Engineer: The target is a tetratricopeptide (TPR) repeat protein from Nocardiopsis algeriensis, possibly just one domain of it.

Target sequence: MAWTNLGTALQQLRRFDEAIDAHTRAQQTFHQVGDAHREAMAWLGLGLDHANAGAREEAVKALSQAVPLFEVSGDDHTAAAVRDLIAQIQGNPD

Starting minibinder: MDKILKELKKLLSSLKSALGKAKKDNFSRSDALSYFIYYFISFLKIFVKIKKKGKKPNKKIEEELESIAEIFSEFYEYILSLP

Co-folded model of the target and the binder:
Amino acid sequence: MAWTNLGTALQQLRRFDEAIDAHTRAQQTFHQVGDAHREAMAWLGLGLDHANAGAREEAVKALSQAVPLFEVSGDDHTAAAVRDLIAQIQGNPD
Amino acid sequence: MDKILKELKKLLSSLKSALGKAKKDNFSRSDALSYFIYYFISFLKIFVKIKKKGKKPNKKIEEELESIAEIFSEFYEYILSLP
Repeated sequence: MAWTNLGTALQQLRRFDEAIDAHTRAQQTFHQVGDAHREAMAWLGLGLDHANAGAREEAVKALSQAVPLFEVSGDDHTAAAVRDLIAQIQGNPD
Repeated sequence: MDKILKELKKLLSSLKSALGKAKKDNFSRSDALSYFIYYFISFLKIFVKIKKKGKKPNKKIEEELESIAEIFSEFYEYILSLP
């Protein structure tokens, strides 16, 4: 079962659905309190969860939310790294 | 698949070293995130190669992927703990 699909093996170990739920709640909380950098991190976590699950479009959507929040919070270095990650995901279509 | 396994072993070793360095040198949250994202991109490049082969990964590859996922999870949780 785990050996038939890389995403399935990672899912078994990381519990991607649980991670997605946790990052979604964190994103909503940090949005409500106005902590842009921590909200950006929650969007990054969501993007990574979706990327690990093979959900490419969902990953790009979440990562694209993180970029402006990193920028507005002054973390241009991380914003640039996230742009590189988006490009990597989009350059490898299924 | 032997080359992919070697790449995964190298990634695991480098990722562990990067997490250790981030902790020991008290990286800022931003610097630790940059390390994490760099290695995650490296992982995705290997993951694409695995998918392109179209064959199910052998047990050794699955074990390396599990170990890598554990370290990425630990790394990200560490970053979340930073101010």

Nothing here has been made or tested; the structures and binding effects are all predictions.

The first round changes the binder's S to Q at position 30, in helix 2. The serine hydrogen-bonds to target D75 and T78. What happens?

Analyst: The change is predicted to diminish binding, and no reliable pose emerges. Glutamine can hydrogen-bond too, but is probably too long for partners this close.

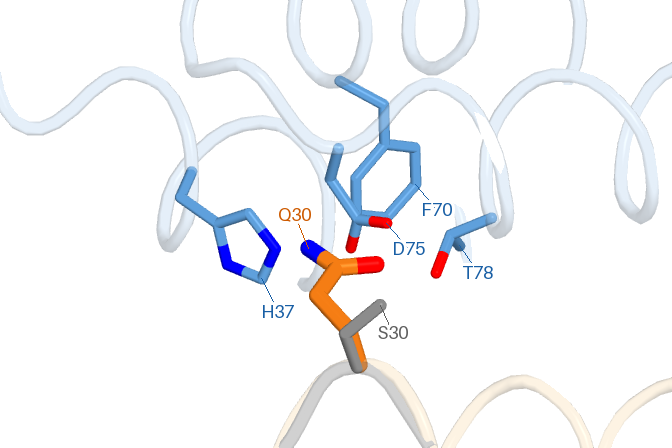
S to Q at position 30 near target D75 and T78, with the old side chain gray, the new one orange and target residues blue. Only one of the repeated predictions is pictured each time, with dashes for its possible hydrogen bonds; a bond that most other predictions lack is treated as absent in the text.

Engineer: Next come L to I at position 44, which grazes target L85, Q88 and I89, and K to E at 56, a loop position without lasting contact.

Analyst: The pair scores below the starting design and has no dependable pose. Isoleucine branches near the backbone and may fit the helix less well, but the charge reversal could also matter.

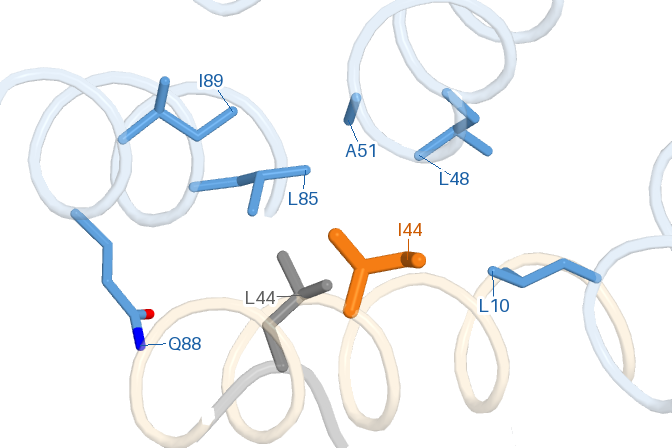
L to I at position 44, with target L85, Q88 and I89.

Engineer: What about F to M at position 40 with I to V at 41? The phenylalanine rests on target L48 and L85, the isoleucine on target D84, L85 and Q88.

Analyst: That is a predicted loss, with the binder's placement uncertain. Losing the ring and shortening its neighbor may leave the target's leucines poorly covered.

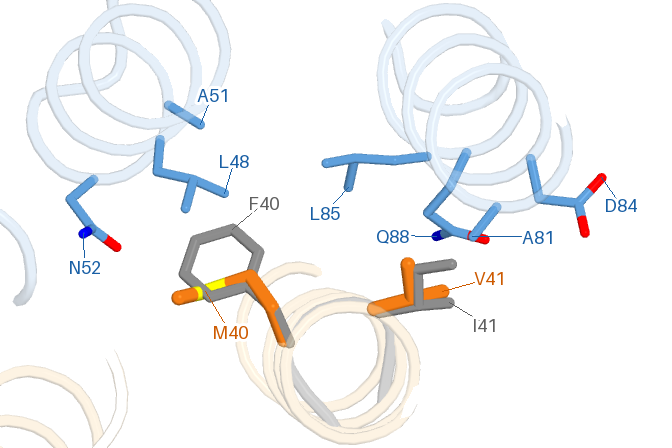
F to M at position 40 and I to V at 41, with target L48, L85 and Q88.

Engineer: Suppose we change S to Y at position 30, again replacing the partner of target D75 and T78.

Analyst: It is predicted to bind worse, without a trustworthy pose. Tyrosine keeps a hydroxyl but holds it much farther out. Together with glutamine, this suggests the site prefers a small side chain.

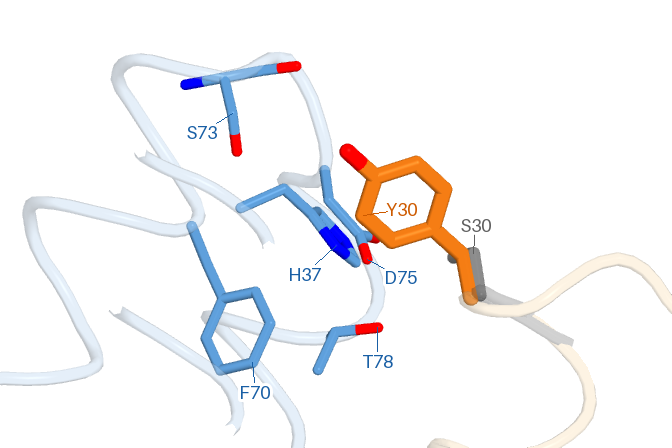
S to Y at position 30, with target D75 and T78.

Engineer: This round combines F to L at position 36, F to A at 40, P to E at 57 and L to M at 80. Both phenylalanines touch target L48, and F40 also meets target L85. The loop proline has no regular partner, while helix 3's L80 lies against target M41.

Analyst: The combination scores below the start, and its pose is unresolved. Alanine removes most of the nonpolar surface at 40, a plausible cause, though no change is isolated.

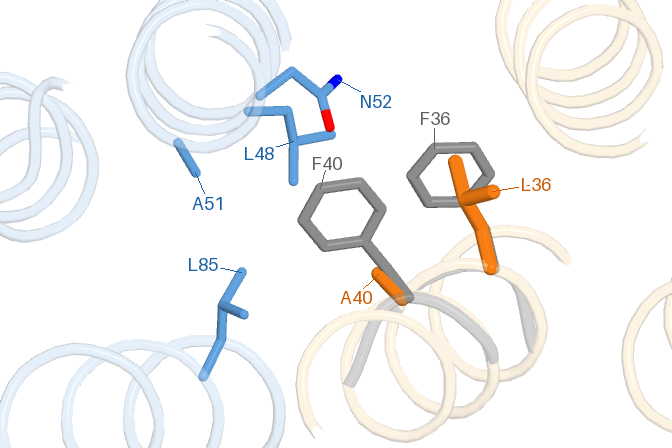
F to L at position 36 and F to A at 40, with target L48 and L85.

Engineer: How do I to L at position 37 and E to D at 66 fare? The isoleucine sits against target L44 and A81, and the glutamate, in helix 3, against target L13.

Analyst: Together they are predicted to diminish binding, leaving no convincing pose. Both preserve the chemistry, so shape at 37 or reach at 66 may matter.

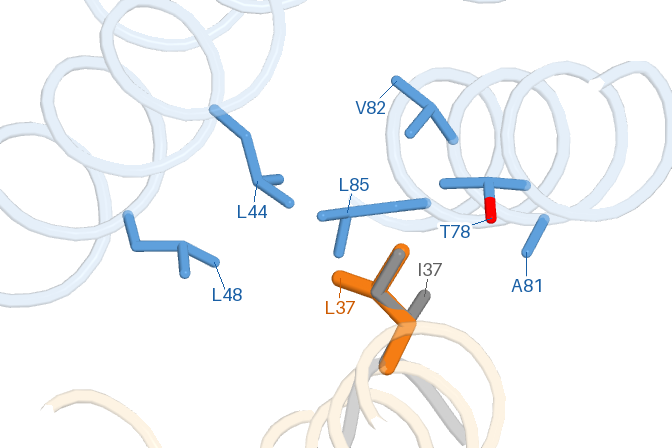
I to L at position 37, with target L44 and A81.

Engineer: Now take L to Y at position 33 and F to Y at 40. The leucine nestles among target M41, F70 and T78; the phenylalanine covers target L48 and L85.

Analyst: The result is a predicted loss, with no reliable placement. A bulky ring may crowd the leucine's niche, though this pair alone cannot establish that.

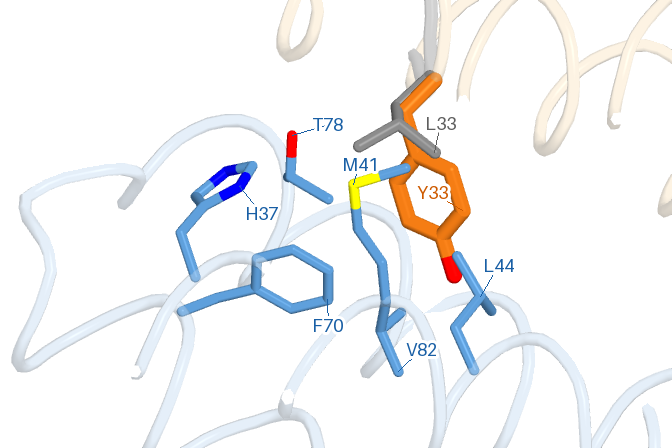
L to Y at position 33, with target M41, F70 and T78.

Engineer: What does I to Q at position 41 do? The isoleucine contacts target D84, L85 and Q88.

Analyst: It is predicted to boost binding greatly, and this becomes the working design. Q41 lies against target Q88 and hydrogen-bonds to it through both side chain and backbone. Elsewhere, binder V48 meets target P93, and binder L80 meets target R38. A longer, polar side chain probably suits this partly polar edge better than a branched hydrocarbon.

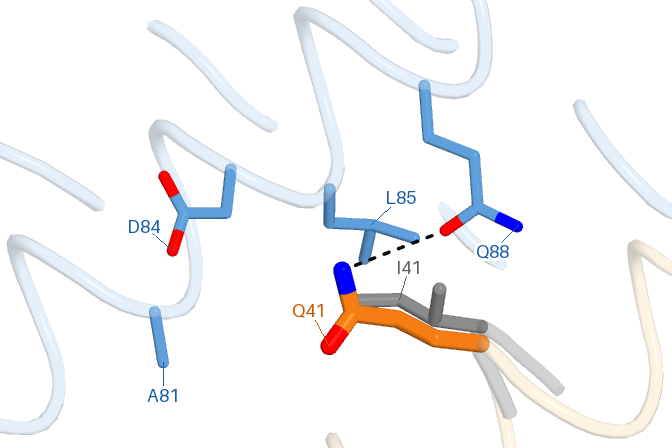
I to Q at position 41, with target D84, L85 and Q88.

Engineer: On that design, consider F to L at position 36 and F to R at 47, both in helix 2. F36 leans on target L48, and F47 now just brushes target N52.

Analyst: The pair scores above the working design, and both changes carry forward. Binder L36 hardly reaches target L48, but R47 hydrogen-bonds to target N52, including its backbone. Binder F40 adds contact with target A51, binder E66 forms a salt bridge with target R15, and binder Y76 bonds to the backbone of target A42. Binder R29 leaves target M41. Arginine's hydrogen-bond donors may suit the asparagine better than a ring, although the credit cannot be divided.

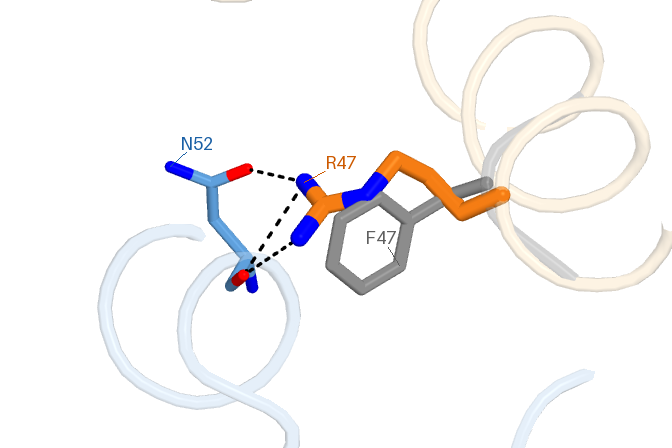
F to R at position 47, with target N52.

Engineer: In helix 3 and the loop beyond, we have A to I at position 69, F to Q at 72, Y to L at 76 and L to I at 82. A69 and F72 lack steady partners. Y76 touches target H23, M41 and G45 and bonds to the backbone of target M41 and A42. L82's backbone bonds to target R38.

Analyst: This set brings a predicted gain and becomes the working design. I69 reaches target F16 and N52, and Q72 hydrogen-bonds to that asparagine. L76 keeps only target H23, while I82 retains the backbone bond. Binder F40 picks up target N52 and regains target L85. Better packing around the asparagine may outweigh the tyrosine's lost contacts, but only the set is assessed.

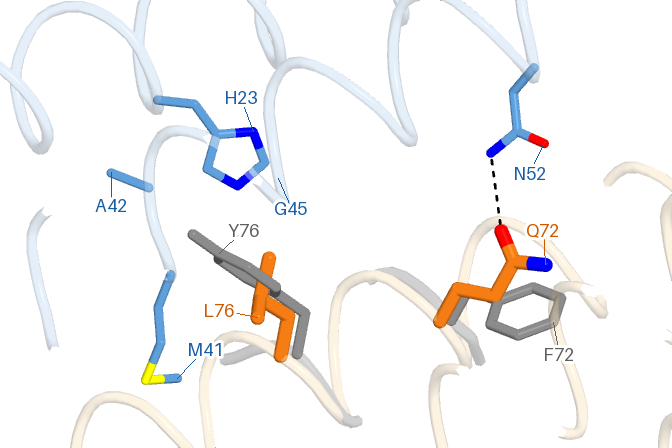
F to Q at position 72 and Y to L at 76, with target H23, M41 and N52.

Engineer: And F to Q at position 43, in helix 2, where the ring only skims target N52?

Analyst: Predicted binding is about level, so the working design stays. Glutamine is just as peripheral. Binder R47 loses its bond to target N52's backbone, and binder Q72 its bond to the same residue, suggesting those bonds are not essential.

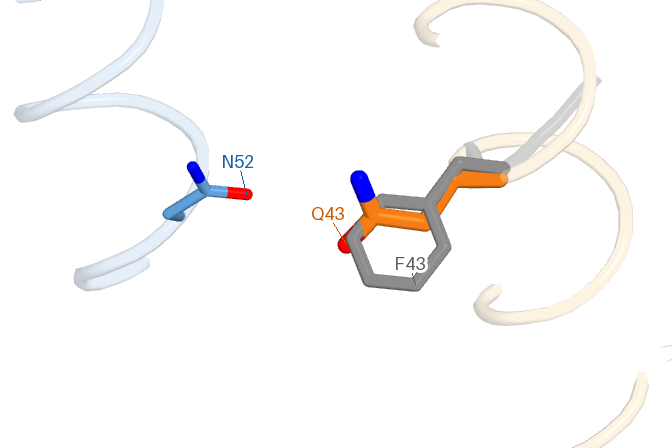
F to Q at position 43, with target N52.

Engineer: What follows from K to A at position 56, the loop site with no persistent contact?

Analyst: It scores about the same and is not kept. Alanine finds no partner either. Binder E66 trades its salt bridge with target R15 for contact with target Q12, at no apparent cost.

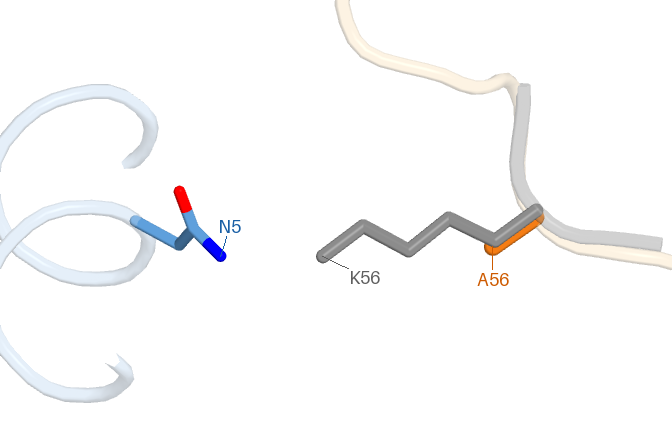
K to A at position 56, with target N5.

Engineer: Consider L to Y at position 36 with I to W at 37. The leucine scarcely meets target L48; the isoleucine fits against target L44 and A81.

Analyst: This variant is predicted to bind far worse, and the pose shifts. Y36 touches target L48 and bonds to target N52. W37 moves onto target L48, L85 and I89 and bonds to target Q88. Binder R29 leaves target H37 for M41, D75 and T78, while binder S30 loses its bond to target D75. The large rings probably push helix 2 out of its seat, which the new contacts do not make up for.

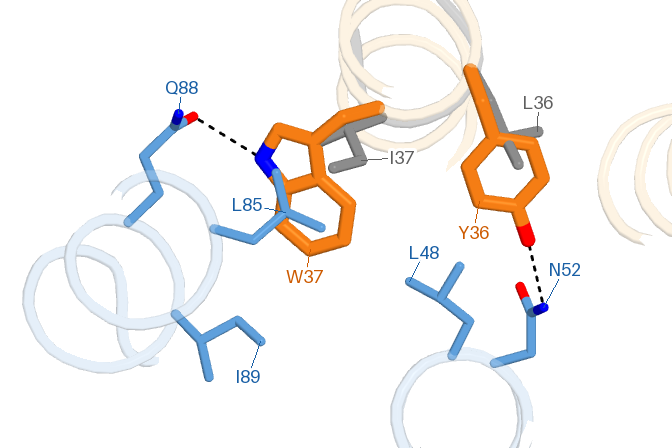
L to Y at position 36 and I to W at 37, with target L48, N52, L85 and Q88.

Engineer: Another round has L to K at position 33, L to V at 44, E to D at 66 and Q to K at 72. Binder L33 contacts target M41, F70 and T78, and binder L44 contacts target Q88 and I89. E66 pairs with target R15, and Q72 bonds to target N52.

Analyst: The predicted loss is large, and no credible pose remains. Burying lysine's charge in the mostly nonpolar niche at 33 is a likely contributor, though the other changes may add to it.

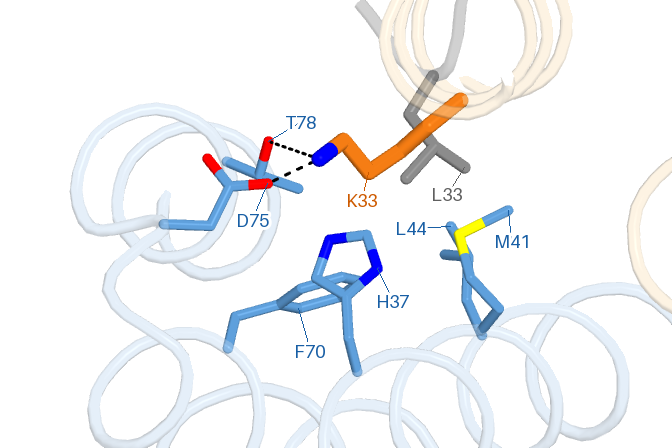
L to K at position 33, with target M41, F70 and T78.

Engineer: How about Q to K at position 41? The glutamine lies along target Q88 and hydrogen-bonds to it.

Analyst: Predicted binding is essentially unchanged, so glutamine stays. Lysine touches target L85 and Q88 and keeps the backbone bond, while binder L44 loses target Q88. The side-chain hydrogen bond therefore seems dispensable; length and a polar tip may be what count.

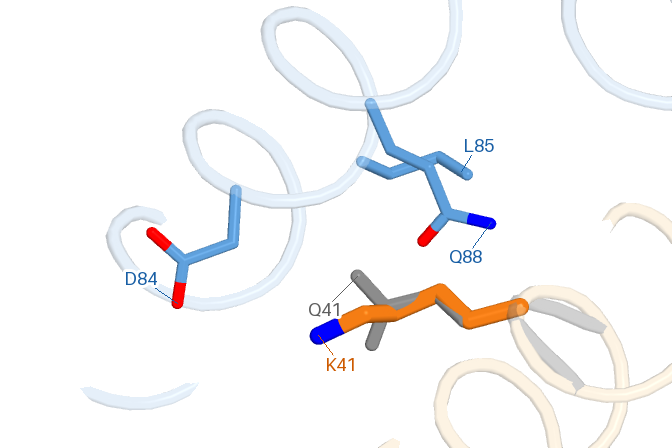
Q to K at position 41, with target L85 and Q88.

Engineer: Take F to Y at position 40 by itself. The ring now spans target L48, A51, N52 and L85.

Analyst: It scores level with the working design, which stands. Tyrosine preserves the packing and bonds to target N52, as binder Q72 loses its own bond there. That tolerance points toward position 33 in the earlier double-tyrosine loss, although the surrounding design differs.

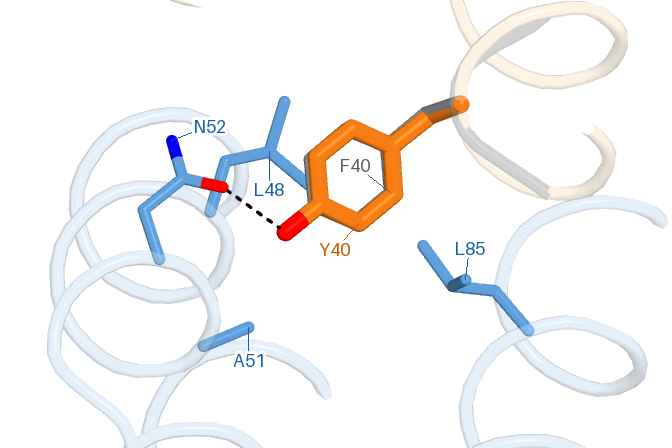
F to Y at position 40, with target L48, A51, N52 and L85.

Engineer: What about K to H at position 45, in helix 2, where lysine only grazes target Q88?

Analyst: There is no clear predicted difference, and lysine is retained. Histidine makes equally faint contact, so this position probably contributes little.

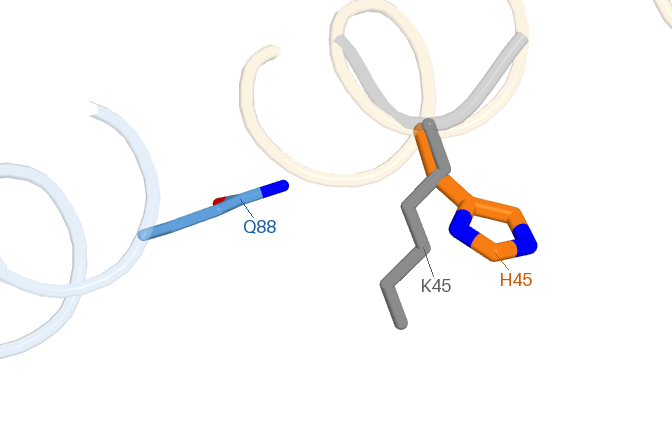
K to H at position 45, with target Q88.

Engineer: And K to R at position 56, where the loop lysine has no steady target partner?

Analyst: The prediction hardly moves, so the change is dropped. Arginine, like alanine, makes no lasting contact.

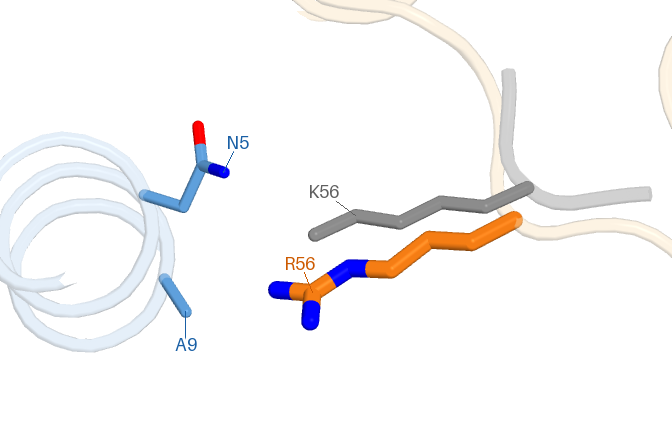
K to R at position 56, with target N5 and A9.

Engineer: Which design is best overall?

Analyst: The working design carrying L36, Q41, R47, I69, Q72, L76 and I82. It is predicted to bind far better than the start, with a confidently modelled interface.

Final sequence: MDKILKELKKLLSSLKSALGKAKKDNFSRSDALSYLIYYFQSFLKIRVKIKKKGKKPNKKIEEELESIIEIQSEFLEYILSIP

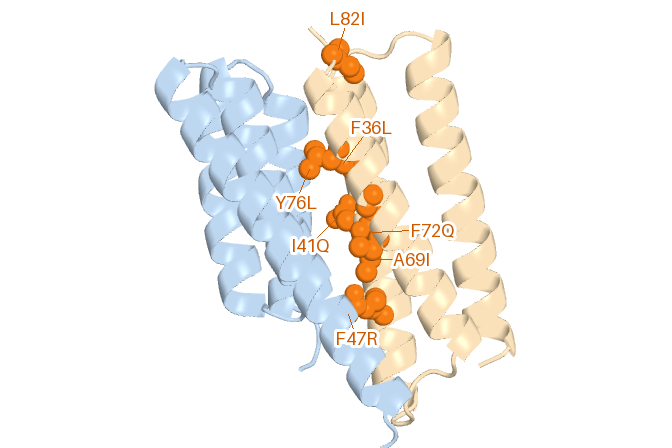
The final complex, with the target pale blue, the binder pale orange and side chains that differ from the start as orange spheres.

Engineer: So what does this target want from a binder?

Analyst: The predictions favor a nonpolar core on helix 2: leucine at 33 against target M41 and F70, isoleucine at 37 against target L44 and A81, and phenylalanine or tyrosine at 40 over target L48 and L85. Around it, they favor a small serine at 30 for target D75 and T78, and a long polar side chain at 41 beside target Q88, the clearest single gain.

Arginine at 47, isoleucine at 69 and glutamine at 72 surround target N52, though their support comes only from combined changes. Binder L76, I79 and L80 cover target H23 and M41. Positions 43, 45 and 56 appear tolerant.

The predictions argue against larger residues at 30 and, less directly, against charge or bulk at 33, large rings at 36 and 37 together, and removing the ring at 40.